# Editing an antibody Fv against a bacterial monooxygenase

The target is antibiotic biosynthesis monooxygenase from a Geodermatophilaceae bacterium: MIVVTAFAQVRPDSVDAARAALQRAQEATVTEDGCEAYRFYAAIDDPSAIVAVENWRDLPALQAHLQTPHVADLIGALQDLVVSPIDIQAYDATRVQLG

The starting Fv, numbered sequentially along each chain, is: VH: EVQLVESGGGLVQPGGSLRLSCAASGYSFSLYYIHWVRQAPGKGLEWIGGIFPGLGLTIFSPKFKGRFTISADTSKNTAYLQMNSLRAEDTAVYYCARRIGGTGFDYWGQGTLVTVSS VL: DIQMTQSPSSLSASVGDRVTITCRASSSVSDDYLHWYQQKPGKAPKLLIYSASKLKSGVPSRFSGSRSGTDFTLTISSLQPEDFATYYCQQLDLKSLPYTFGQGTKVEIK

Predicted complex (target, then binder):
């Protein structure tokens, strides 16, 4: 299972535009083959600090996602709305039993 | 302005190795795939593979997987094509190109010539 | 592998002629992943048309792309001297690796 986090710090005056773009990307992504979880969250104390938390079945599923038109649309919409480069990380993860 | 510049081409003997560089500027390097495409003299275009630099994720033509590897250094905005066990049929101009999903390869470098000859 | 077969392989035409180049995929390809490139001698390819019919910014409007069934078409409505080049179609669908180009169509100006 691949876990992805992507962090974006949005300009305060651009939060509504960013949220609109993020919602479109979320709606398109949740129907993709191998998308097990995909959601954007805002920090409680800073609505312009946004993180994506994503679960992908495997690397091929994530690679297909990264090459879709809706990811390109998201990157294009966000590039002028963020104050710093978007930080993206990916982990090959195994679910652990907690009790 | 988006620019891609290849370097590192030259003459190499069969069985040799060579590393090509693709220096990128004018855009968020880590968020766009960079692809390598080659063209033998007088021939058409052949896709080799690509990389998503922000995650180091690669895709390859099955033909080149194992002999060629692709890497990127996001601190230098540079992608690399490492070519091993070179053969005469690998003689070509090698291009790097940028892709964003939904479009084709929208920006290309000018290419670098690799000649594999005894 | 999806084979992209272009026709004709070459043609000669006069300035002002309408030129049509066809690219046929060996199996179904989405419009989103079919692209056209122009390559002049000694130069890198240049993207002309993406997603079968969408014109890249800065490309003259005499270039257009269309689809009929499994055939994709690049049209130059009025050929200009600077349009001497080789044209390639490409399929770029990750589900259909490797990515493949057509063999090219060389357009020569009489």
């Amino acid at each position: 299972m691949i876990v992805v986090t992507a962090f974006a710090q949005v300009r305060p005056d651009s939060v509504d535009a960013a949220r609109a773009a993020l919602q479109r990307a979320q709606e398109a992504t949740v129907t993709e083959d191998g998308c097990e979880a995909y959601r954007f969250y805002a920090a409680i104390d800073d609505p312009s600090a946004i993180v994506a938390v994503e679960n992908w079945r495997d690397l091929p599923a994530l690679q297909a996602h990264l090459q879709t038109p809706h990811v390109a649309d998201l990157i294009g919409a966000l590039q002028d709305l963020v104050v710093s480069p978007i930080d993206i990380q990916a982990y090959d993860a195994t679910r652990v039993q907690l009790g | 302005e988006v620019q891609l510049v290849e370097s590192g081409g030259g003459l190499v003997q069969p069985g040799g190795s060579l590393r090509l560089s693709c220096a990128a500027s004018g855009y968020s390097f880590s968020l766009y795939y960079i692809h390598w495409v080659r063209q033998a003299p007088g021939k058409g275009l052949e896709w080799i593979g690509g990389i998503f630099p922000g995650l180091g994720l690669t895709i390859f033509s099955p033909k080149f997987k194992g002999r060629f590897t692709i890497s990127a250094d996001t601190s230098k905005n540079t992608a690399y094509l490492q070519m091993n066990s070179l053969r005469a049929e690998d003689t070509a101009v090698y291009y790097c190109a940028r892709r964003i999903g939904g479009t084709g390869f929208d920006y290309w470098g000018q290419g670098t010539l690799v000649t594999v000859s005894s | 592998d999806i084979q992209m077969t272009q026709s004709p392989s070459s043609l000669s035409a006069s300035v002002g002629d309408r030129v049509t180049i066809t690219c046929r995929a060996s199996s179904s390809v989405s419009d989103d992943y079919l692209h056209w490139y122009q390559q002049k001698p000694g130069k890198a390819p240049k993207l002309l048309i993406y997603s079968a019919s969408k014109l890249k910014s800065g490309v003259p409007s005499r270039f257009s792309g269309s689809r009929s069934g499994t055939d994709f078409t690049l049209t130059i409505s009025s050929l200009q001297p600077e349009d001497f080049a080789t044209y390639y179609c490409q399929q770029l669908d990750l589900k259909s690796l490797p990515y493949t180009f057509g063999q090219g169509t060389k357009v020569e100006i009489k």

Every structure and every effect on binding here is a computed prediction, not a measurement.

## Heavy G54E

Q: How would heavy G54E change the interaction with the target?

A: It is predicted to weaken it, so the starting Fv remains the working design. Heavy G54, in CDR-H2, only grazes I88 on a target strand. Glutamate adds bulk and charge beside that hydrophobic residue, which may be a poor match. The variant cannot be placed reliably on the target, so its new contacts are unknown.

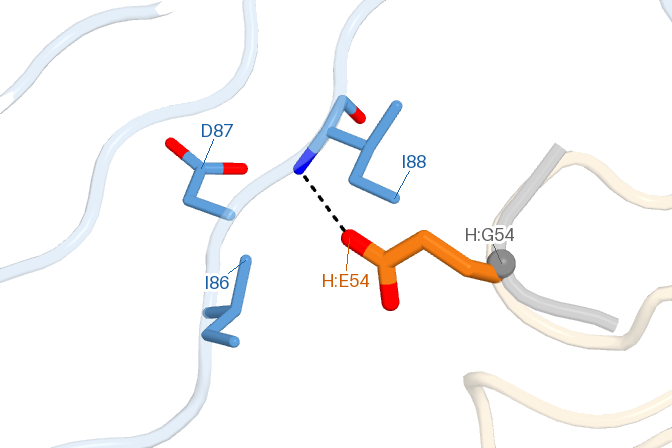
Heavy G54E beside target I86, D87 and I88, with the old side chain gray, the new one orange and target residues blue. Throughout, dashed lines are the polar contacts of just the one model drawn; some don't hold up in repeat predictions, and the text doesn't count them.

## Heavy L31M + L55V

Q: Does the heavy L31M + L55V variant outperform the working design at binding?

A: No, it is predicted to underperform, and both edits are dropped. Heavy L31 in CDR-H1 rests against target I75 and I86, while heavy L55 in CDR-H2 lies along target I88, Q89 and A90. Methionine is more flexible than leucine and valine is shorter, so either could loosen the fit, but the variant's position is too uncertain to tell.

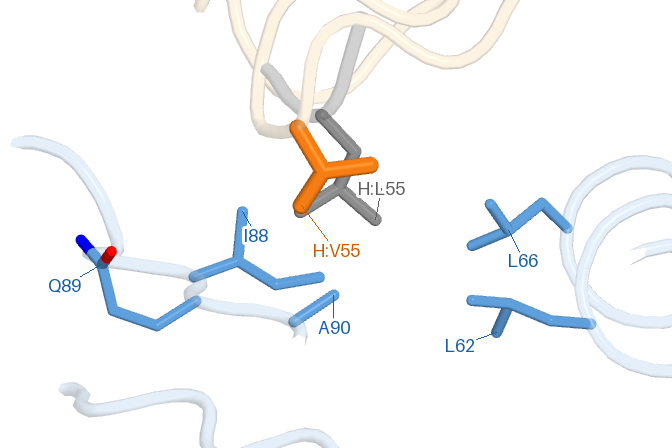
Heavy L55V with target L62, L66, I88, Q89 and A90.

## Heavy S28T

Q: Relative to the working design, is the heavy S28T variant a tighter or a looser binder?

A: Looser, by prediction, so serine stays. Heavy S28 in CDR-H1 just brushes target Q79. Threonine keeps the hydroxyl and adds a methyl group, yet no dependable bound structure emerges. So faint a contact does not explain the loss.

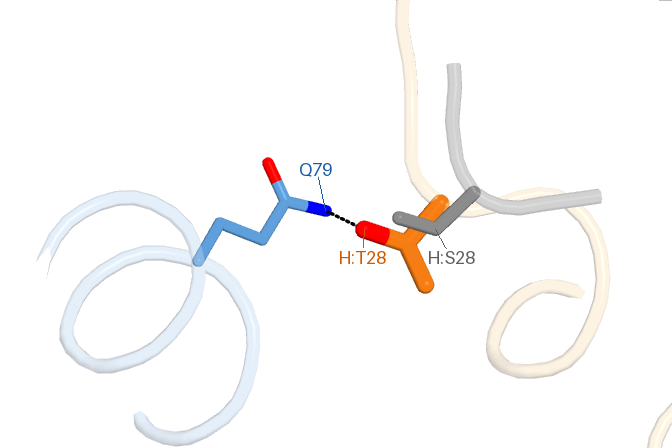
Heavy S28T with target Q79.

## Heavy L31F + G101R

Q: What is the verdict on heavy L31F + G101R: a help, a hindrance, or neither?

A: A predicted hindrance, and neither edit is kept. Phenylalanine puts a rigid ring where heavy L31 meets target I75 and I86. Arginine puts a long, charged side chain where heavy G101, in CDR-H3, skims target Q67, T68, P69 and A72. Either could crowd the interface, though the new contacts are unresolved.

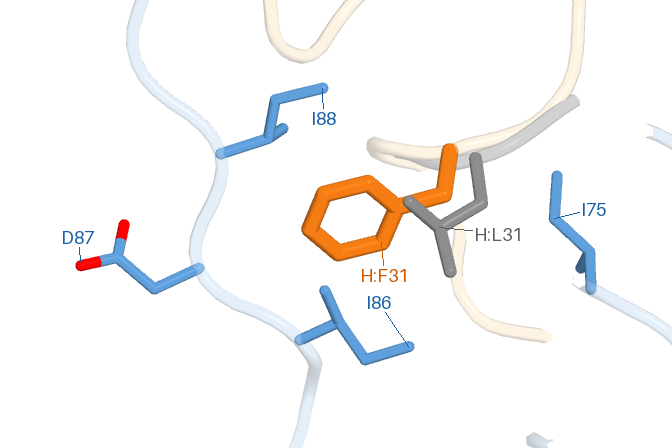
Heavy L31F, with the variant laid onto the earlier design's pose, near target I75, I86, D87 and I88.

## Heavy L55V

Q: If heavy L55V were adopted alone, would it be worth keeping?

A: No, predicted binding declines with it. The variant has no trustworthy placement, but the shorter, beta-branched valine probably cannot cover target I88, Q89 and A90 as leucine does. This edit is harmful without heavy L31M, whose own effect remains unknown.

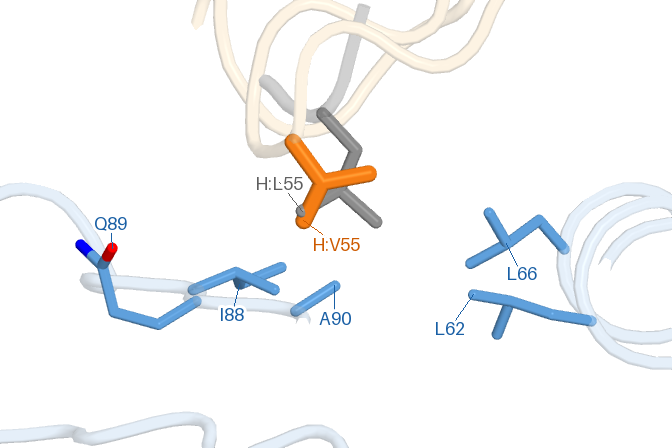
Heavy L55V among target L62, L66, I88, Q89 and A90.

## Heavy Y32W + I100L

Q: Weaker or stronger: the binder with heavy Y32W + I100L?

A: Neither; computed binding is about the same, and the working design is unchanged. Heavy Y32 in CDR-H1 leans on I75 in a target helix, and tryptophan keeps that contact while also reaching target A72. At heavy position 100 in CDR-H3, leucine grazes target A72 just as isoleucine does. Both edits preserve the class of side chain, which may be why the pair is tolerated.

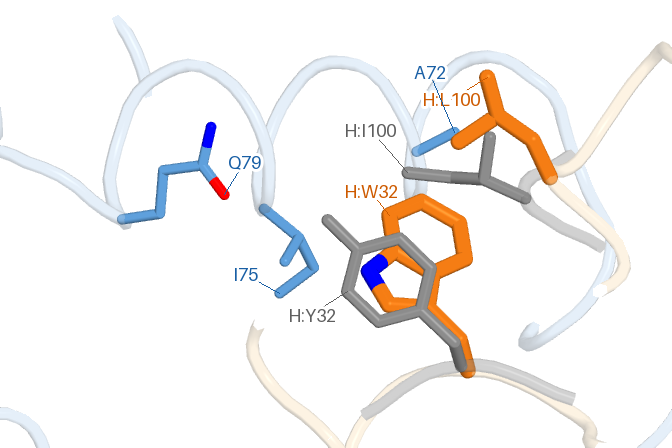
Heavy Y32W + I100L with target A72, I75 and Q79.

## Heavy G101V

Q: How would heavy G101V change the interaction with the target?

A: It is expected to weaken it, so glycine stays. Heavy G101 passes close to target Q67, T68, P69 and A72, and with valine the Fv finds no convincing seat. There may be little room for a side chain here, or CDR-H3 may need backbone angles that only glycine adopts easily.

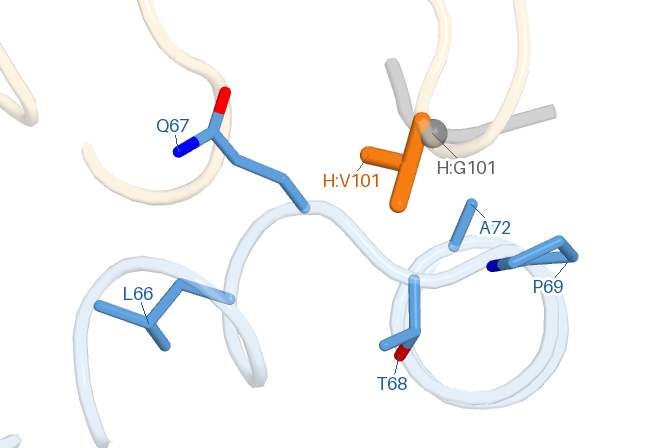
Heavy G101V with target L66, Q67, T68, P69 and A72.

## Heavy T58S + G101D

Q: Does the heavy T58S + G101D variant outperform the working design at binding?

A: No, it underperforms in the prediction and is set aside. Heavy T58 in CDR-H2 hydrogen-bonds to target Q63 through its backbone, which serine could in principle also do. That makes aspartate in place of heavy G101 the likelier culprit, but the edits come together and the resulting interface is uncertain.

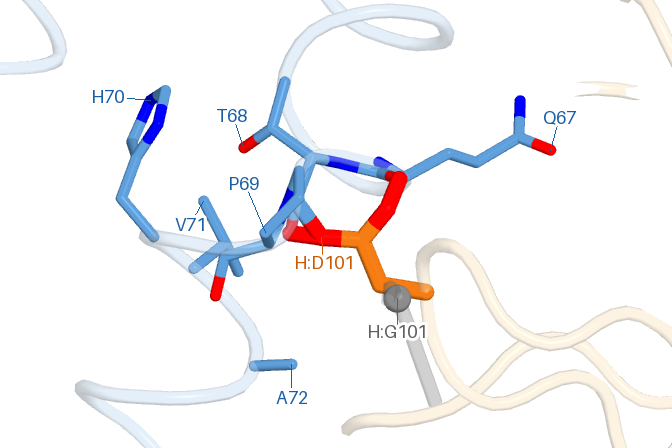
Heavy G101D with the target stretch from Q67 to A72.

## Heavy G101F

Q: Relative to the working design, is the heavy G101F variant a tighter or a looser binder?

A: Looser, as modelled, and it is discarded. An aromatic ring can stack on a proline such as target P69, but no reliable arrangement replaces glycine's light contacts. As with valine, limited space or lost backbone freedom could be responsible.

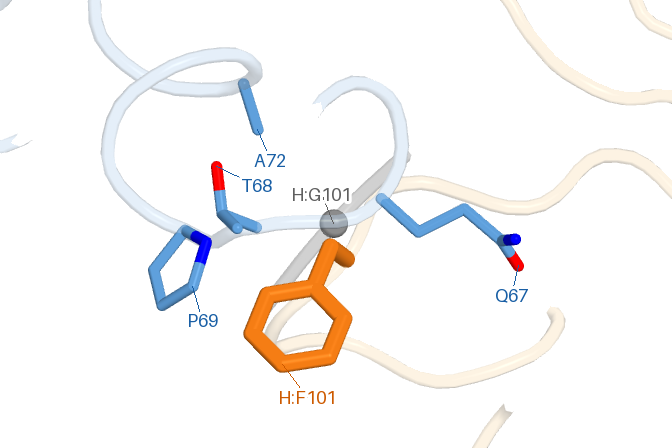
Heavy G101F with target Q67, T68, P69 and A72.

## Heavy G101I

Q: Is heavy G101I a help, a hindrance, or neither for binding?

A: A hindrance, by prediction, so it is not kept. Isoleucine also leaves the bound structure unresolved. Valine, phenylalanine and isoleucine each lose alone, and arginine and aspartate lose within pairs, suggesting that glycine suits the spot beside target Q67 to P69 because it has no side chain.

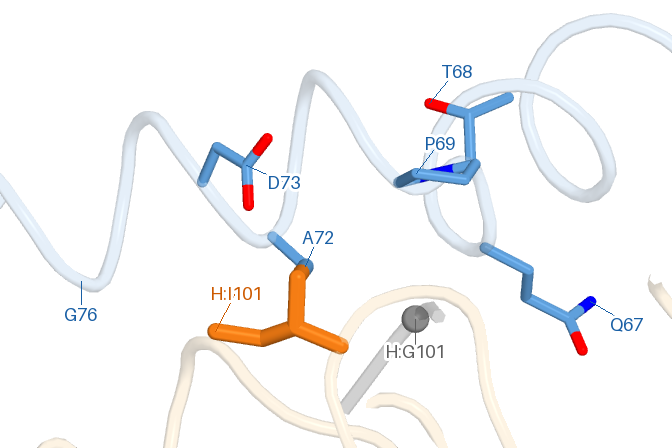
Heavy G101I with target Q67, T68, P69, A72, D73 and G76.

## Heavy F52K + L57R

Q: If heavy F52K + L57R were adopted, would it be worth keeping?

A: No, computed binding declines with it. In CDR-H2, heavy F52 sits against target L66 and heavy L57 against target Q63. Both become flexible, positively charged residues, which are costly to bury beside uncharged partners. That may explain the loss, though the variant's contacts are unclear and neither edit is tested alone.

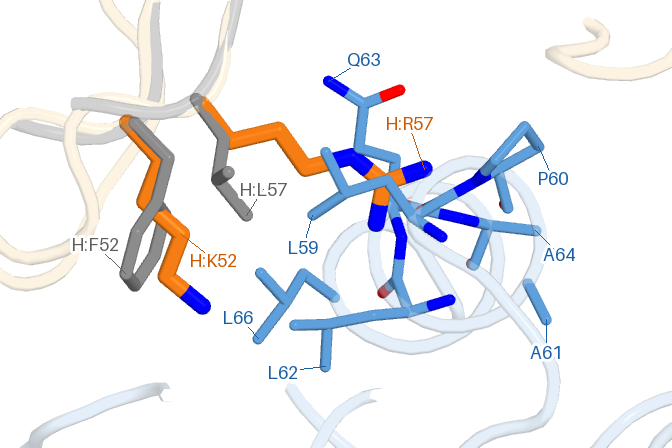
Heavy F52K + L57R, with the variant laid onto the earlier design's pose, near target L59, L62, Q63 and L66.

## Heavy S28T + I100F

Q: Weaker or stronger: the binder with heavy S28T + I100F?

A: Weaker, by prediction, and the pair is dropped. Heavy S28 and I100 make only glancing contact with target Q79 and A72, respectively, and the variant cannot be positioned with confidence. Since heavy S28T already loses alone, the result says little about the phenylalanine.

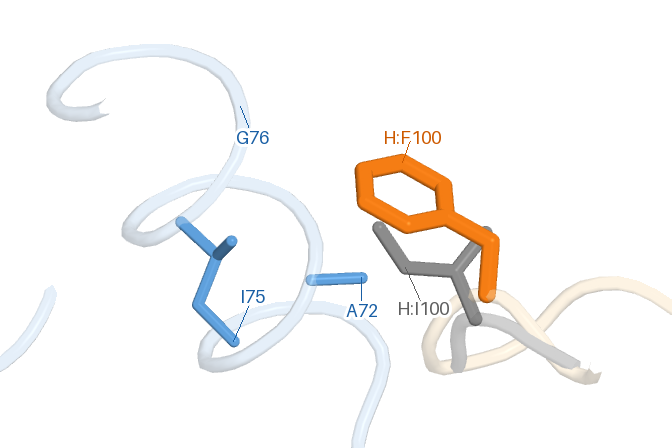
Heavy I100F with target A72, I75 and G76.

## Heavy P53A

Q: How would heavy P53A change the interaction with the target?

A: It is predicted to strengthen it, and the edit joins the working design. Neither proline nor alanine at this CDR-H2 position keeps a consistent hold on the target. The gains appear elsewhere: heavy L57 meets target L59, heavy I100 settles against target I75, and heavy G102 forms a backbone-to-backbone hydrogen bond with target Q67. Removing proline's backbone constraint may let the binding loops seat differently.

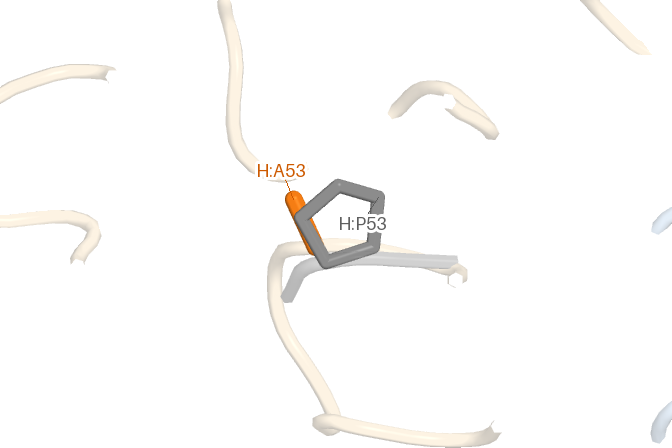
Heavy P53A, with no target residue close enough to draw.

## Heavy L31F + G54N

Q: Does the heavy L31F + G54N variant outperform the working design at binding?

A: No, it is predicted to underperform by a wide margin, and both edits are rejected. The pair adds bulk where heavy L31 meets target I75 and I86 and where heavy G54 skirts target I88, and no credible complex results. Crowding would fit the earlier losses involving heavy L31F and G54E, but the blame cannot be divided.

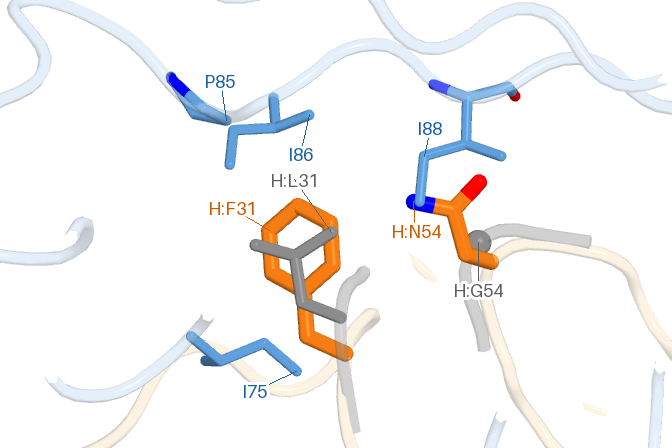
Heavy L31F + G54N with target I75, P85, I86 and I88.

## Heavy Y32F + R99G

Q: Relative to the working design, is the heavy Y32F + R99G variant a tighter or a looser binder?

A: Much tighter, as predicted, and both edits join heavy P53A in the working design. Heavy F32, lacking tyrosine's hydroxyl, stays on target I75 and also reaches target Q79. In CDR-H3, heavy G99 gives up arginine's hydrogen bond and packing with target Q67.

Nearby contacts shift too. Heavy Y33 leaves target Q67, and heavy G102 loses its backbone hydrogen bonds with target Q67 and T68. In exchange, heavy I100 meets target V71, and the backbone of heavy G101 bonds to that of target L66. Glycine may let CDR-H3 settle into a better fit, but neither edit can be credited alone.

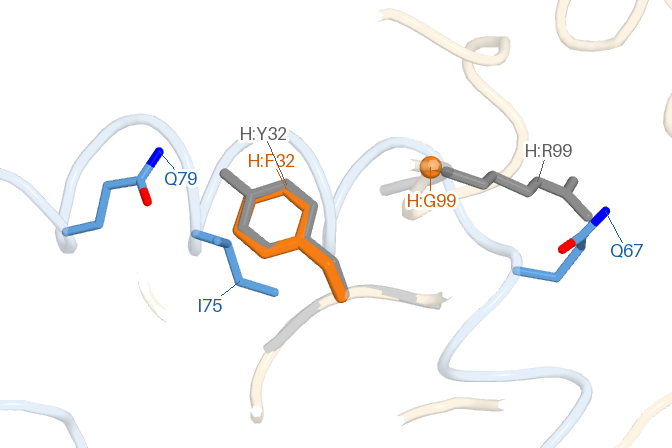
Heavy Y32F + R99G with target Q67, I75 and Q79.

## Heavy F32I

Q: What is the verdict on heavy F32I: a help, a hindrance, or neither?

A: A predicted hindrance, so phenylalanine stays. Isoleucine loses the ring's hold on target I75 and Q79. Heavy L57 also leaves target L62, heavy I100 leaves target V71, and heavy T58 loses its hydrogen bond to target Q63. Heavy Y27 gains contact with target V82, V83 and S84, but this does not compensate. The Fv seems to shift without an aromatic ring here, consistent with tyrosine, tryptophan and phenylalanine all holding target I75.

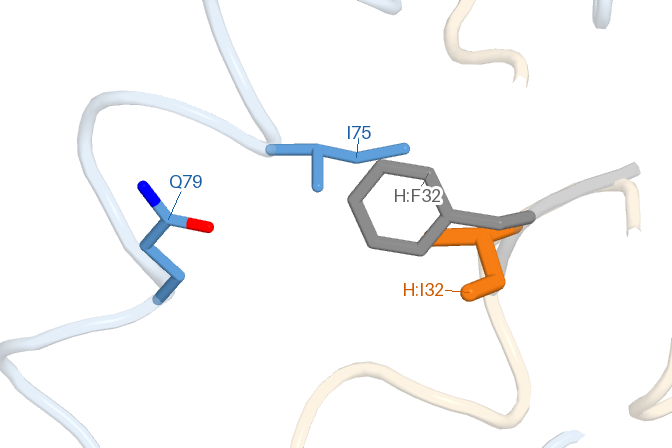
Heavy F32I with target I75 and Q79.

## The final design

The best design carries heavy Y32F + P53A + R99G. It is predicted to bind far better than the start, with a confidently modelled interface.

Its sequence is: VH: EVQLVESGGGLVQPGGSLRLSCAASGYSFSLFYIHWVRQAPGKGLEWIGGIFAGLGLTIFSPKFKGRFTISADTSKNTAYLQMNSLRAEDTAVYYCARGIGGTGFDYWGQGTLVTVSS VL: DIQMTQSPSSLSASVGDRVTITCRASSSVSDDYLHWYQQKPGKAPKLLIYSASKLKSGVPSRFSGSRSGTDFTLTISSLQPEDFATYYCQQLDLKSLPYTFGQGTKVEIK

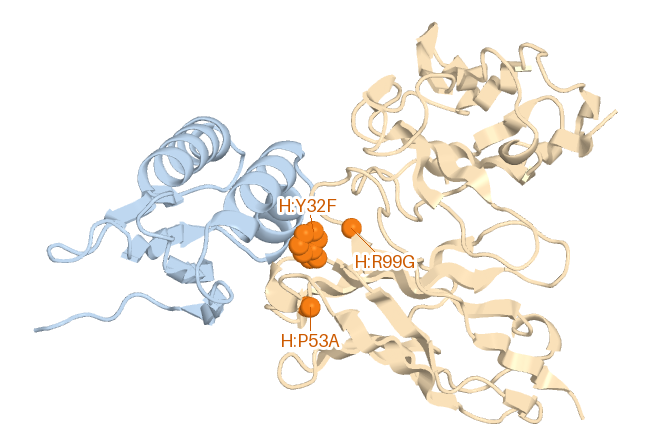
The whole final complex, with the target pale blue, the binder pale orange and side chains that differ from the start as orange spheres.

## What this target wants from a binder

The predictions favor hydrophobic packing across the target's helices and neighboring strand. Heavy L31, I100 and an aromatic ring at heavy position 32 gather around target I75. Heavy Y33 and F52 cover target L66, heavy L57 lies on target L62 and Q63, and heavy L55 spans target I88 to A90.

They also favor hydrogen-bond partners along the helix bearing target Q63 and Q67. Heavy Y33 and the heavy T58 backbone bond to target Q63, light Y99 to target Q67, and light Y33 to that residue's backbone. Light L94 rests on both glutamines, while light D32 and heavy T103 meet target P69.

Small residues appear to help the loops fit: alanine at heavy 53, glycine at heavy 54 and 101, and glycine at heavy 99 when paired with heavy F32. The predictions argue against a side chain at heavy 101, and against heavy G54E, L55V, S28T and F32I. Replacing heavy L31 and putting positive charge at heavy 52 and 57 also look unfavorable, though that evidence comes only from paired edits.